The starting design was a nanobody directed at a polysaccharide deacetylase family protein from Bacteroidota.

Target: MYLVRTPAPVSWLYPKLLWHGDRDRKVVYLTFDDGPVPEATPWVLDRLASHGAQATFFCVGSNADAYPELVERIRAEGHGIGGHTWDHRNGRKEQDRAYFRSVISCQNALATHLFRPPYGRLNRHQMHLLSRRYCIVMWDVLSGDFDARCSPDRCARNVLFHARNGSIVVFHDSVKAWPRLREALPRVLTDLQEQGYSFEALPGSTTDLPDSFQASMPPTRS

Starting nanobody: QVQLQESGGGLVQAGGSLRLSCAASGRTSSILNMGWFRQAPGKEREFVATISWSDDITYYTDSVKGRFTISRDNAKNTVYLQMNSLKPDDTAVYYCAAYAFGDGDDDSFGVTGYWGQGTQVTVSS

Predicted structure:
């Protein structure tokens, strides 16, 4: 069973992966996987605009190719773009060579250094090589919008209860997540904004994000 | 699925030592790290120690640093917690934990946490 909040020991042991932003800034980094798609993605963009919010979209390459106007709208409205493989491959199920081709094709087509692995899955070889070229973006909080067993109210509460300064939060702008996303996202935006959070896109310009961006490194190593 | 089985708890006098073991079985190839948490009566479960599954990088909570040592034997899929210089404040149920990228071959999303049943450690004064 997946964890709603990423445990600190995981982030401590994998500091080359991006789990969260600066814990001293009252910012939440909303992220949307699996798009763009015609219904969900424009609706998400409209909700973000109505709250003055920016976010980051991890696009599947084949979807970006099919809907280039949605990719351009994401960029024009000031959001971040990352890659999510060309065809949504699970890195734990793929031969590395085929996986790297899918990743690289998507990253090049989107012109981005941000990458999120589908399902959050990589083997260690993939992690090692890809982290040298891309910022591999994981998360702090899962909404659970992908999970049909999760009510829309629970998806909202997963985010509202667990999000904190610097949290990277996962939603999906996908057909599968639509029933939960449509109900949860407006509540999350309203309630976090009332708590004083702003919503920013992840910085997308370098594979070597500053240490201060992910400043919650563990206090000690043995 | 990953299954965890702890052993090695018991009663010990203050200043004594115990060694906890946690054997992992099932789909262990996806494990990121393993570690130990503990829960004293009336308190929240707290982090004790963790070790990366692929190298020797470890972290400890401050109250056990210098007294506890976490190690692993990947051939046996087992992690150990050597607890020396035990204090009454170390009395707790000790839980083994493992974190993994999903459940192997299925398409489930996220980091998955697995827990053992716990083993009691009691340190008498």
């Amino acid at each position: 069973m997946y964890l709603v909040r990423t445990p600190a020991p995981v982030s401590w042991l994998y500091p080359k992966l991006l789990w969260h932003g600066d814990r001293d800034r009252k910012v939440v980094y909303l992220t949307f996987d699996d798009g763009p798609v015609p219904e969900a993605t424009p609706w998400v963009l409209d909700r973000l605009a109505s709250h003055g919010a920016q976010a980051t979209f991890f696009c599947v390459g084949s979807n970006a190719d099919a809907y280039p106007e949605l990719v351009e709208r994401i960029r024009a409205e000031g959001h971040g773009i990352g890659g999510h493989t060309w065809d949504h491959r699970n890195g734990r199920k793929e031969q590395d060579r085929a996986y790297f081709r899918s990743v690289i094709s998507c990253q090049n087509a989107l012109a981005t250094h941000l990458f999120r692995p589908p399902y959050g899955r990589l083997n260690r070889h993939q992690m090692h090589l890809l982290s040298r070229r891309y910022c591999i973006v994981m998360w702090d909080v899962l909404s659970g919008d992908f999970d049909a067993r999760c009510s829309p109210d629970r998806c909202a509460r997963n985010v509202l209860f667990h999000a904190r300064n610097g949290s990277i939060v996962v939603f999906h702008d996908s057909v599968k997540a639509w029933p939960r996303l449509r109900e949860a996202l407006p509540r999350v935006l309203t309630d976090l904004q009332e708590q004083g959070y702003s919503f920013e896109a992840l910085p997308g310009s370098t594979t070597d994000l500053p240490d201060s961006f992910q400043a919650s490194m563990p206090p000690t190593r043995s | 699925q990953v299954q965890l089985q702890e052993s090695g708890g018991g009663l010990v006098q203050a200043g004594g030592s115990l060694r906890l073991s946690c054997a992992a079985s099932g789909r262990t190839s996806s494990i990121l790290n393993m570690g130990w948490f503990r829960q004293a009566p009336g308190k929240e479960r707290e982090f004790v120690a963790t070790i990366s599954w692929s190298d020797d990088i470890t972290y400890y909570t401050d109250s056990v640093k210098g007294r506890f040592t976490i190690s692993r034997d990947n051939a046996k899929n087992t992690v150990y917690l050597q607890m020396n210089s035990l204090k009454p404040d170390d009395t707790a149920v000790y839980y083994c934990a493992a974190y993994a990228f999903g459940d192997g071959d299925d398409d489930s999303f996220g980091v998955t946490g697995y827990w053992g049943q716990g083993t009691q450690v009691t340190v008498s004064s």

Residues are numbered sequentially along each chain, not by an antibody scheme. The binder's CDR2 and nearby framework covered the target's Pro9, Trp12 and Leu13, while CDR1 reached Tyr14 and Arg92. CDR3 extended from the target's N-terminal segment to a hydrophobic patch around Tyr119 and Trp139. All structures and changes in binding described here were computed, not measured. Each mutant was compared with the reference, the best design up to that point.

## Leu32→Trp

Leu32 in CDR1 lay against the target's Tyr14 and hydrogen-bonded to it through the backbone. The substitution was predicted to leave binding about the same, and was not kept. Tryptophan made no lasting contact, but the binder's Asn33 gained a hydrogen bond to Tyr14, perhaps compensating.

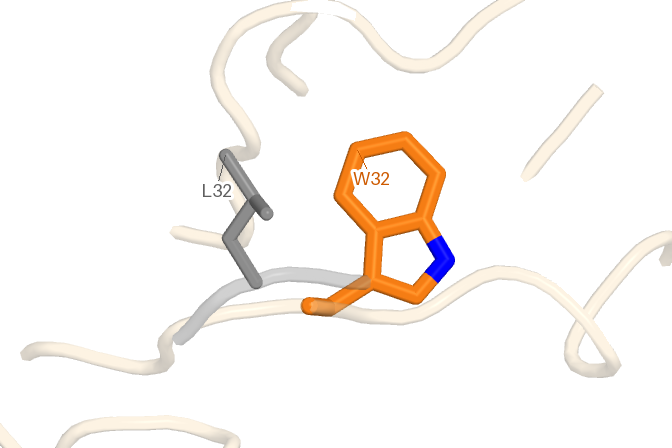
Leu32→Trp, with the old binder overlaid on the new pose and no target residue near enough to draw; close-ups show old side chains gray, new ones orange and target residues blue. The close-ups each come from a single predicted structure, whose polar contacts are dashed; the text counts only contacts that most of the models share.

## Asn33→His

Asn33, also in CDR1, rested on the target's Leu13. Histidine was predicted to impair binding, and asparagine stayed. The mutant could not be placed reliably, so crowding by the larger ring is only a possible explanation.

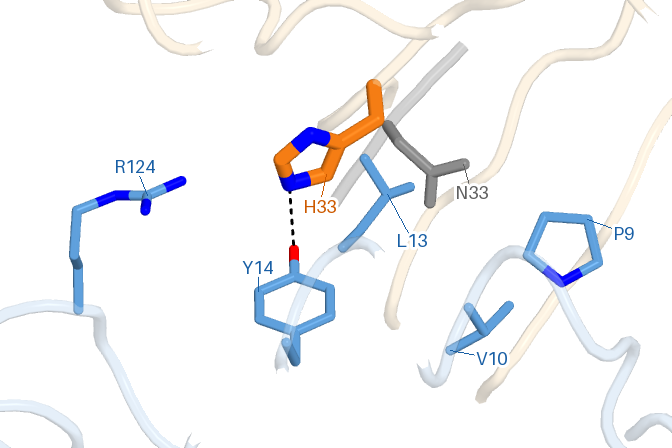
Asn33→His, with target Pro9, Val10, Leu13, Tyr14 and Arg124.

## Tyr99→Gln

Tyr99 in CDR3 packed against the target's Leu3, Pro7 and Val10. Glutamine was predicted to impair binding and was discarded. No dependable pose emerged, but a flexible amide would probably cover these nonpolar residues less well than an aromatic ring.

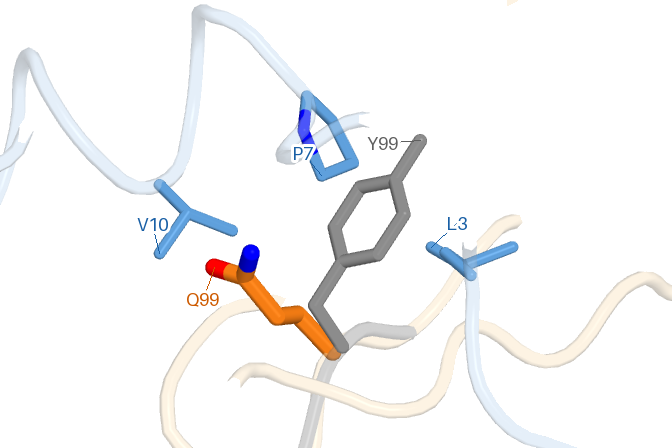
Tyr99→Gln, overlaid on the earlier pose, with target Leu3, Pro7 and Val10.

## Gly110→Ala

Gly110 in CDR3 formed a backbone-to-backbone hydrogen bond with the target's Tyr119. Adding a methyl group was predicted to impair binding, so glycine remained. The mutant's placement was uncertain; such a close approach may leave no room for a side chain.

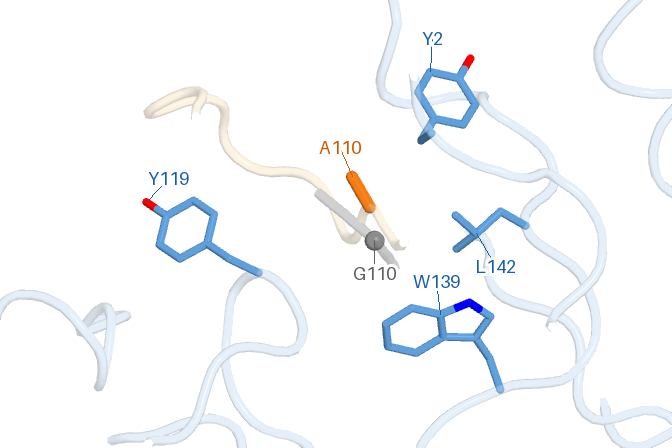
Gly110→Ala, with target Tyr2, Tyr119, Trp139 and Leu142.

## Ser54→Asp

Ser54 in CDR2 touched the target's Arg124. Aspartate was predicted to improve binding, and this mutant became the reference. The new side chain also lay against Arg124. Its negative charge plausibly suited the arginine, although it formed no salt bridge in the model.

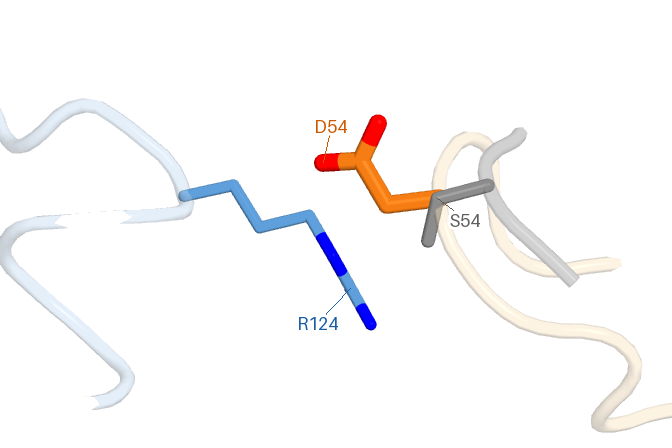
Ser54→Asp, with target Arg124.

## Leu32→Ile

In this reference, Leu32 contacted the target's Val10 and Tyr14. Its isomer was predicted to improve binding and was carried forward. Isoleucine kept both the packing and the backbone hydrogen bond with Tyr14 but gained nothing, so the contacts did not explain the improvement.

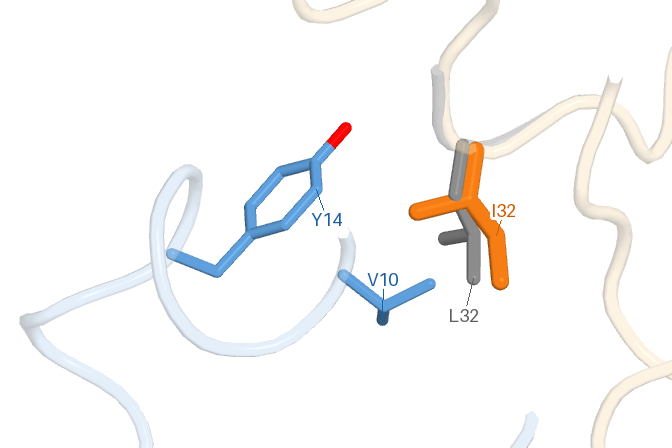
Leu32→Ile, with target Val10 and Tyr14.

## Asp55→Tyr

Asp55 in CDR2 formed a salt bridge with the target's Arg124. The substitution was predicted to impair binding and was dropped. Tyrosine packed against the target's Tyr14 instead, which apparently did not repay the loss of the charge pair.

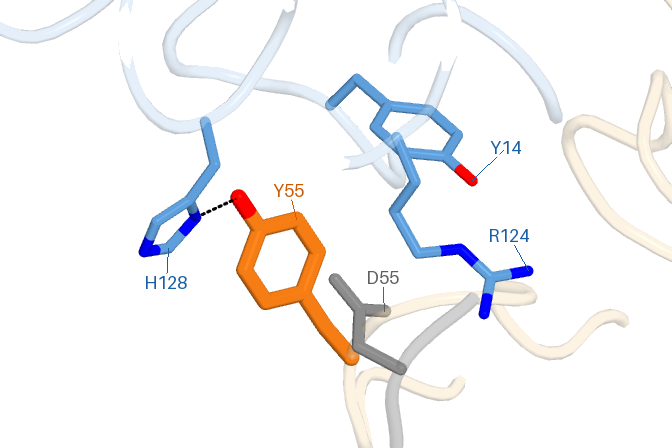
Asp55→Tyr, with target Tyr14, Arg124 and His128.

## Ile57→Asn/Phe101→Tyr/Phe109→Pro

Ile57 in CDR2 touched the target's Leu13. In CDR3, Phe101 lay on the target's Gly120 and Arg121, and Phe109 on its Tyr119, Trp139, Leu142, Phe146 and Val170. Together the substitutions were predicted to improve binding, and all three entered the reference.

Asn57 hydrogen-bonded to the backbone of Leu13, and Tyr101 packed against the target's Arg92 and Arg121. Pro109 retained the hydrophobic patch except for Val170, while CDR1 lost contacts with Tyr14 and Arg92. The new hydrogen bond or a stiffer CDR3 may have helped, but no substitution could be credited individually.

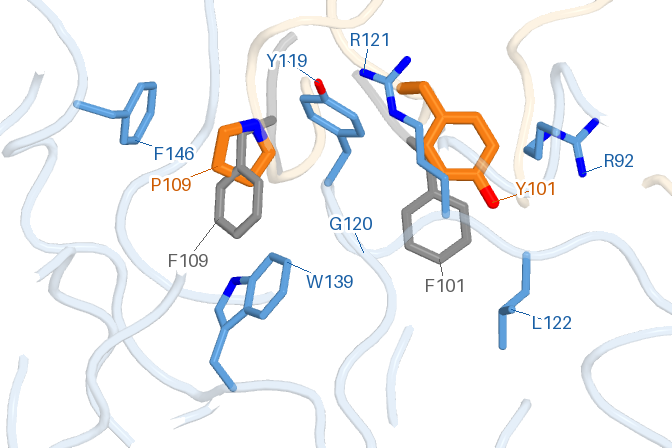
Phe109→Pro and Phe101→Tyr, with target Arg92, Tyr119, Gly120, Arg121, Leu122, Trp139 and Phe146.

## Asp55→Tyr/Tyr101→Asn/Gly110→Ala

Asp55 lay against the target's Arg124, and Tyr101 against its Arg92 and Arg121, while Gly110 grazed its Tyr119, Trp139 and Leu142. This combination was predicted to impair binding severely and was rejected. It yielded no trustworthy pose. Asp55→Tyr and Gly110→Ala had each been unfavorable alone, so the effect of Tyr101→Asn remained unknown.

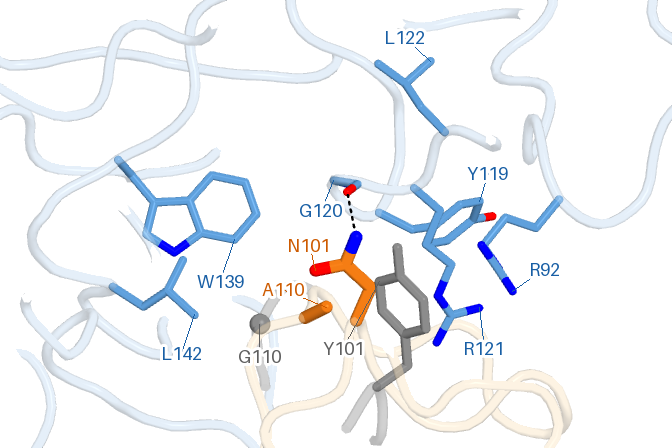
Tyr101→Asn and Gly110→Ala, with target Arg92, Tyr119, Gly120, Arg121, Leu122, Trp139 and Leu142.

## Ser29→Phe

Ser29 in CDR1 now only brushed the target's Arg92. Phenylalanine was predicted to impair binding greatly, and serine was retained. The ring found no stable partner and the binder shifted, separating its Thr50, Asp55 and Tyr99 from the target's Leu13, Arg124 and Leu3, respectively. The added bulk may have disturbed the whole fit, despite new contacts around Tyr14.

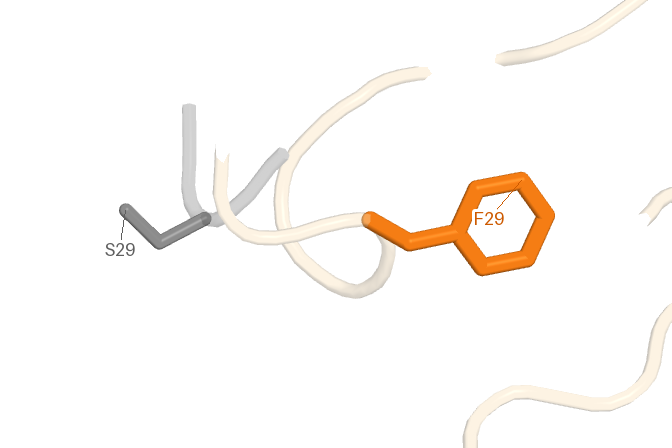
Ser29→Phe, with the old binder overlaid on the new pose and no target residue near enough to draw.

## Asn33→Gly

Asn33 still rested on the target's Leu13. Removing its side chain was predicted to make little difference to binding, and the reference stood. Glycine hardly reached Leu13, but the binder's Ser52 now did, and Ile32 regained the target's Tyr14, while some other contacts lapsed. Taken with the histidine result, this suggested that position 33 tolerated shrinking better than enlargement.

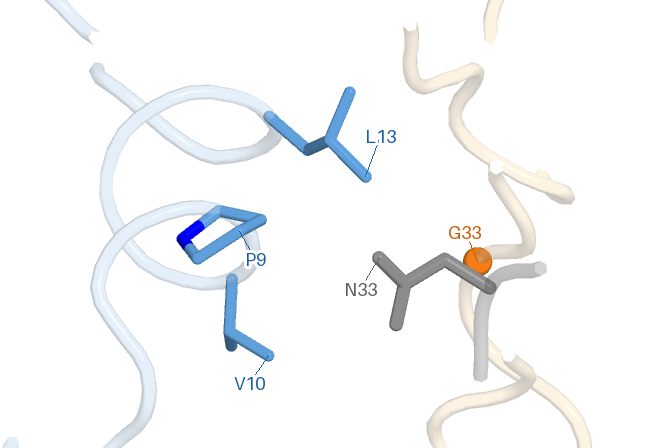
Asn33→Gly, with target Pro9, Val10 and Leu13.

## Pro109→Asp

Pro109 sat on the target's Tyr119, Trp139, Leu142 and Phe146. Aspartate was predicted to impair binding and was not adopted. It hydrogen-bonded to the target's His172, but lost Tyr119 and Trp139 and approached the target's Asp33. Charge repulsion and poorer nonpolar packing probably outweighed the new bond.

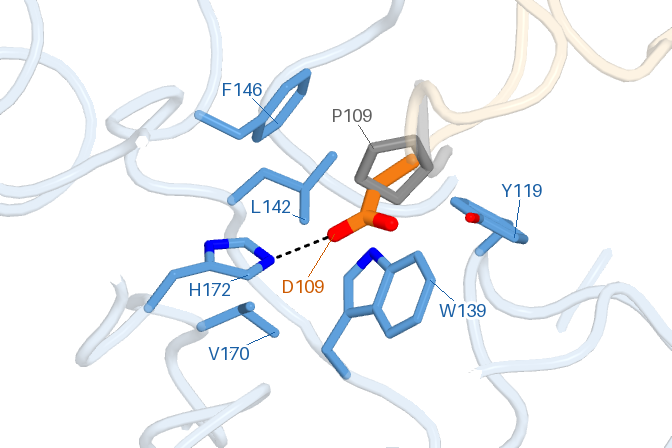
Pro109→Asp, with target Tyr119, Trp139, Leu142, Phe146, Val170 and His172.

## Gly102→Ala

Gly102 in CDR3 made only marginal contact with the target's Met1 and Arg121. Alanine was predicted to improve binding and joined the reference. It packed against the target's Tyr2, so its methyl group probably filled available space, and may also have steadied the loop.

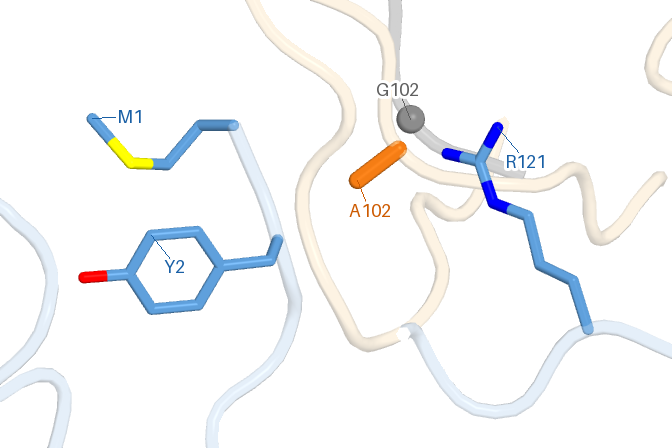
Gly102→Ala, with target Met1, Tyr2 and Arg121.

## Asp107→Ser

Asp107 in CDR3 hydrogen-bonded to the target's Asn90, formed a salt bridge with its Lys93 and touched its Tyr119. With serine, binding was predicted to be essentially unchanged, and aspartate stayed. Only the Tyr119 contact survived, suggesting that the polar interactions barely exceeded the cost of removing water from the charged groups.

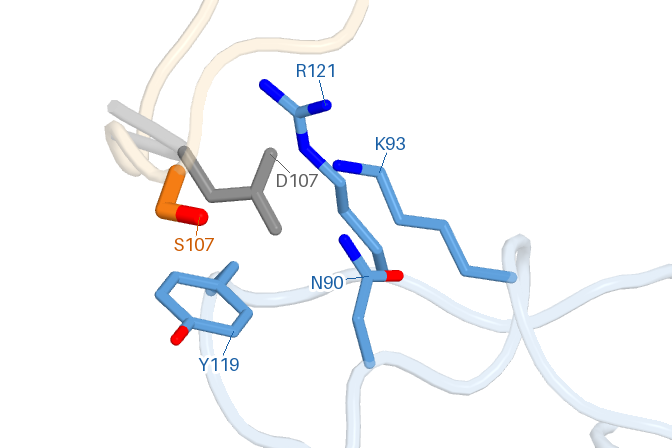
Asp107→Ser, with target Asn90, Lys93, Tyr119 and Arg121.

## What the predictions favored

The best design carried Leu32→Ile/Ser54→Asp/Ile57→Asn/Phe101→Tyr/Gly102→Ala/Phe109→Pro. It was confidently modelled and predicted to bind far better than the start.

Final nanobody: QVQLQESGGGLVQAGGSLRLSCAASGRTSSIINMGWFRQAPGKEREFVATISWDDDNTYYTDSVKGRFTISRDNAKNTVYLQMNSLKPDDTAVYYCAAYAYADGDDDSPGVTGYWGQGTQVTVSS

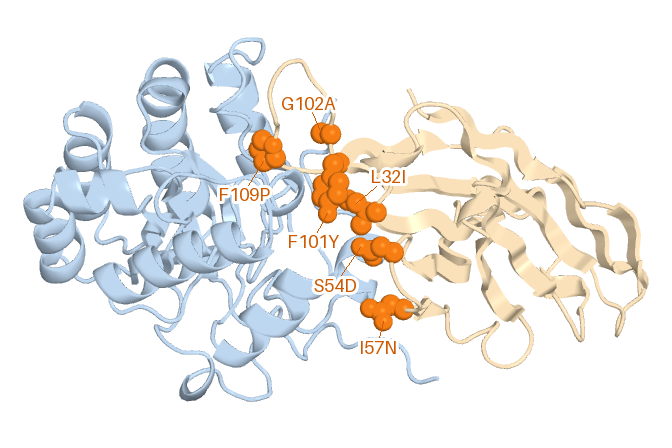
The final complex, with the target pale blue, the binder pale orange and the substituted side chains as orange spheres.

The predictions favored nonpolar cover for two target surfaces. The N-terminal stretch from Leu3 to Leu13 was covered by the binder's Phe37, Phe47, Thr50, Tyr59 and Tyr99, with an aromatic ring preferred to an amide at 99. The patch of Tyr119, Trp139 and Phe146 accepted proline or phenylalanine at binder position 109.

Around these surfaces, the models favored acidic binder residues at 54 and 55, near the target's Arg124, although only Asp55 touched it in the final complex. They also favored alanine at 102 and isoleucine at 32, the latter for no evident reason. Asn57 and Tyr101 were supported only in combination with Pro109. The binder's Ser108 and Val111 supplied backbone hydrogen bonds to the target's Arg121 and Leu3, whereas the salt bridge from binder Asp107 appeared dispensable.

The changes to avoid, by these predictions, were bulky rings at binder positions 29, 33 and 55, negative charge at 109, and even a methyl group at Gly110.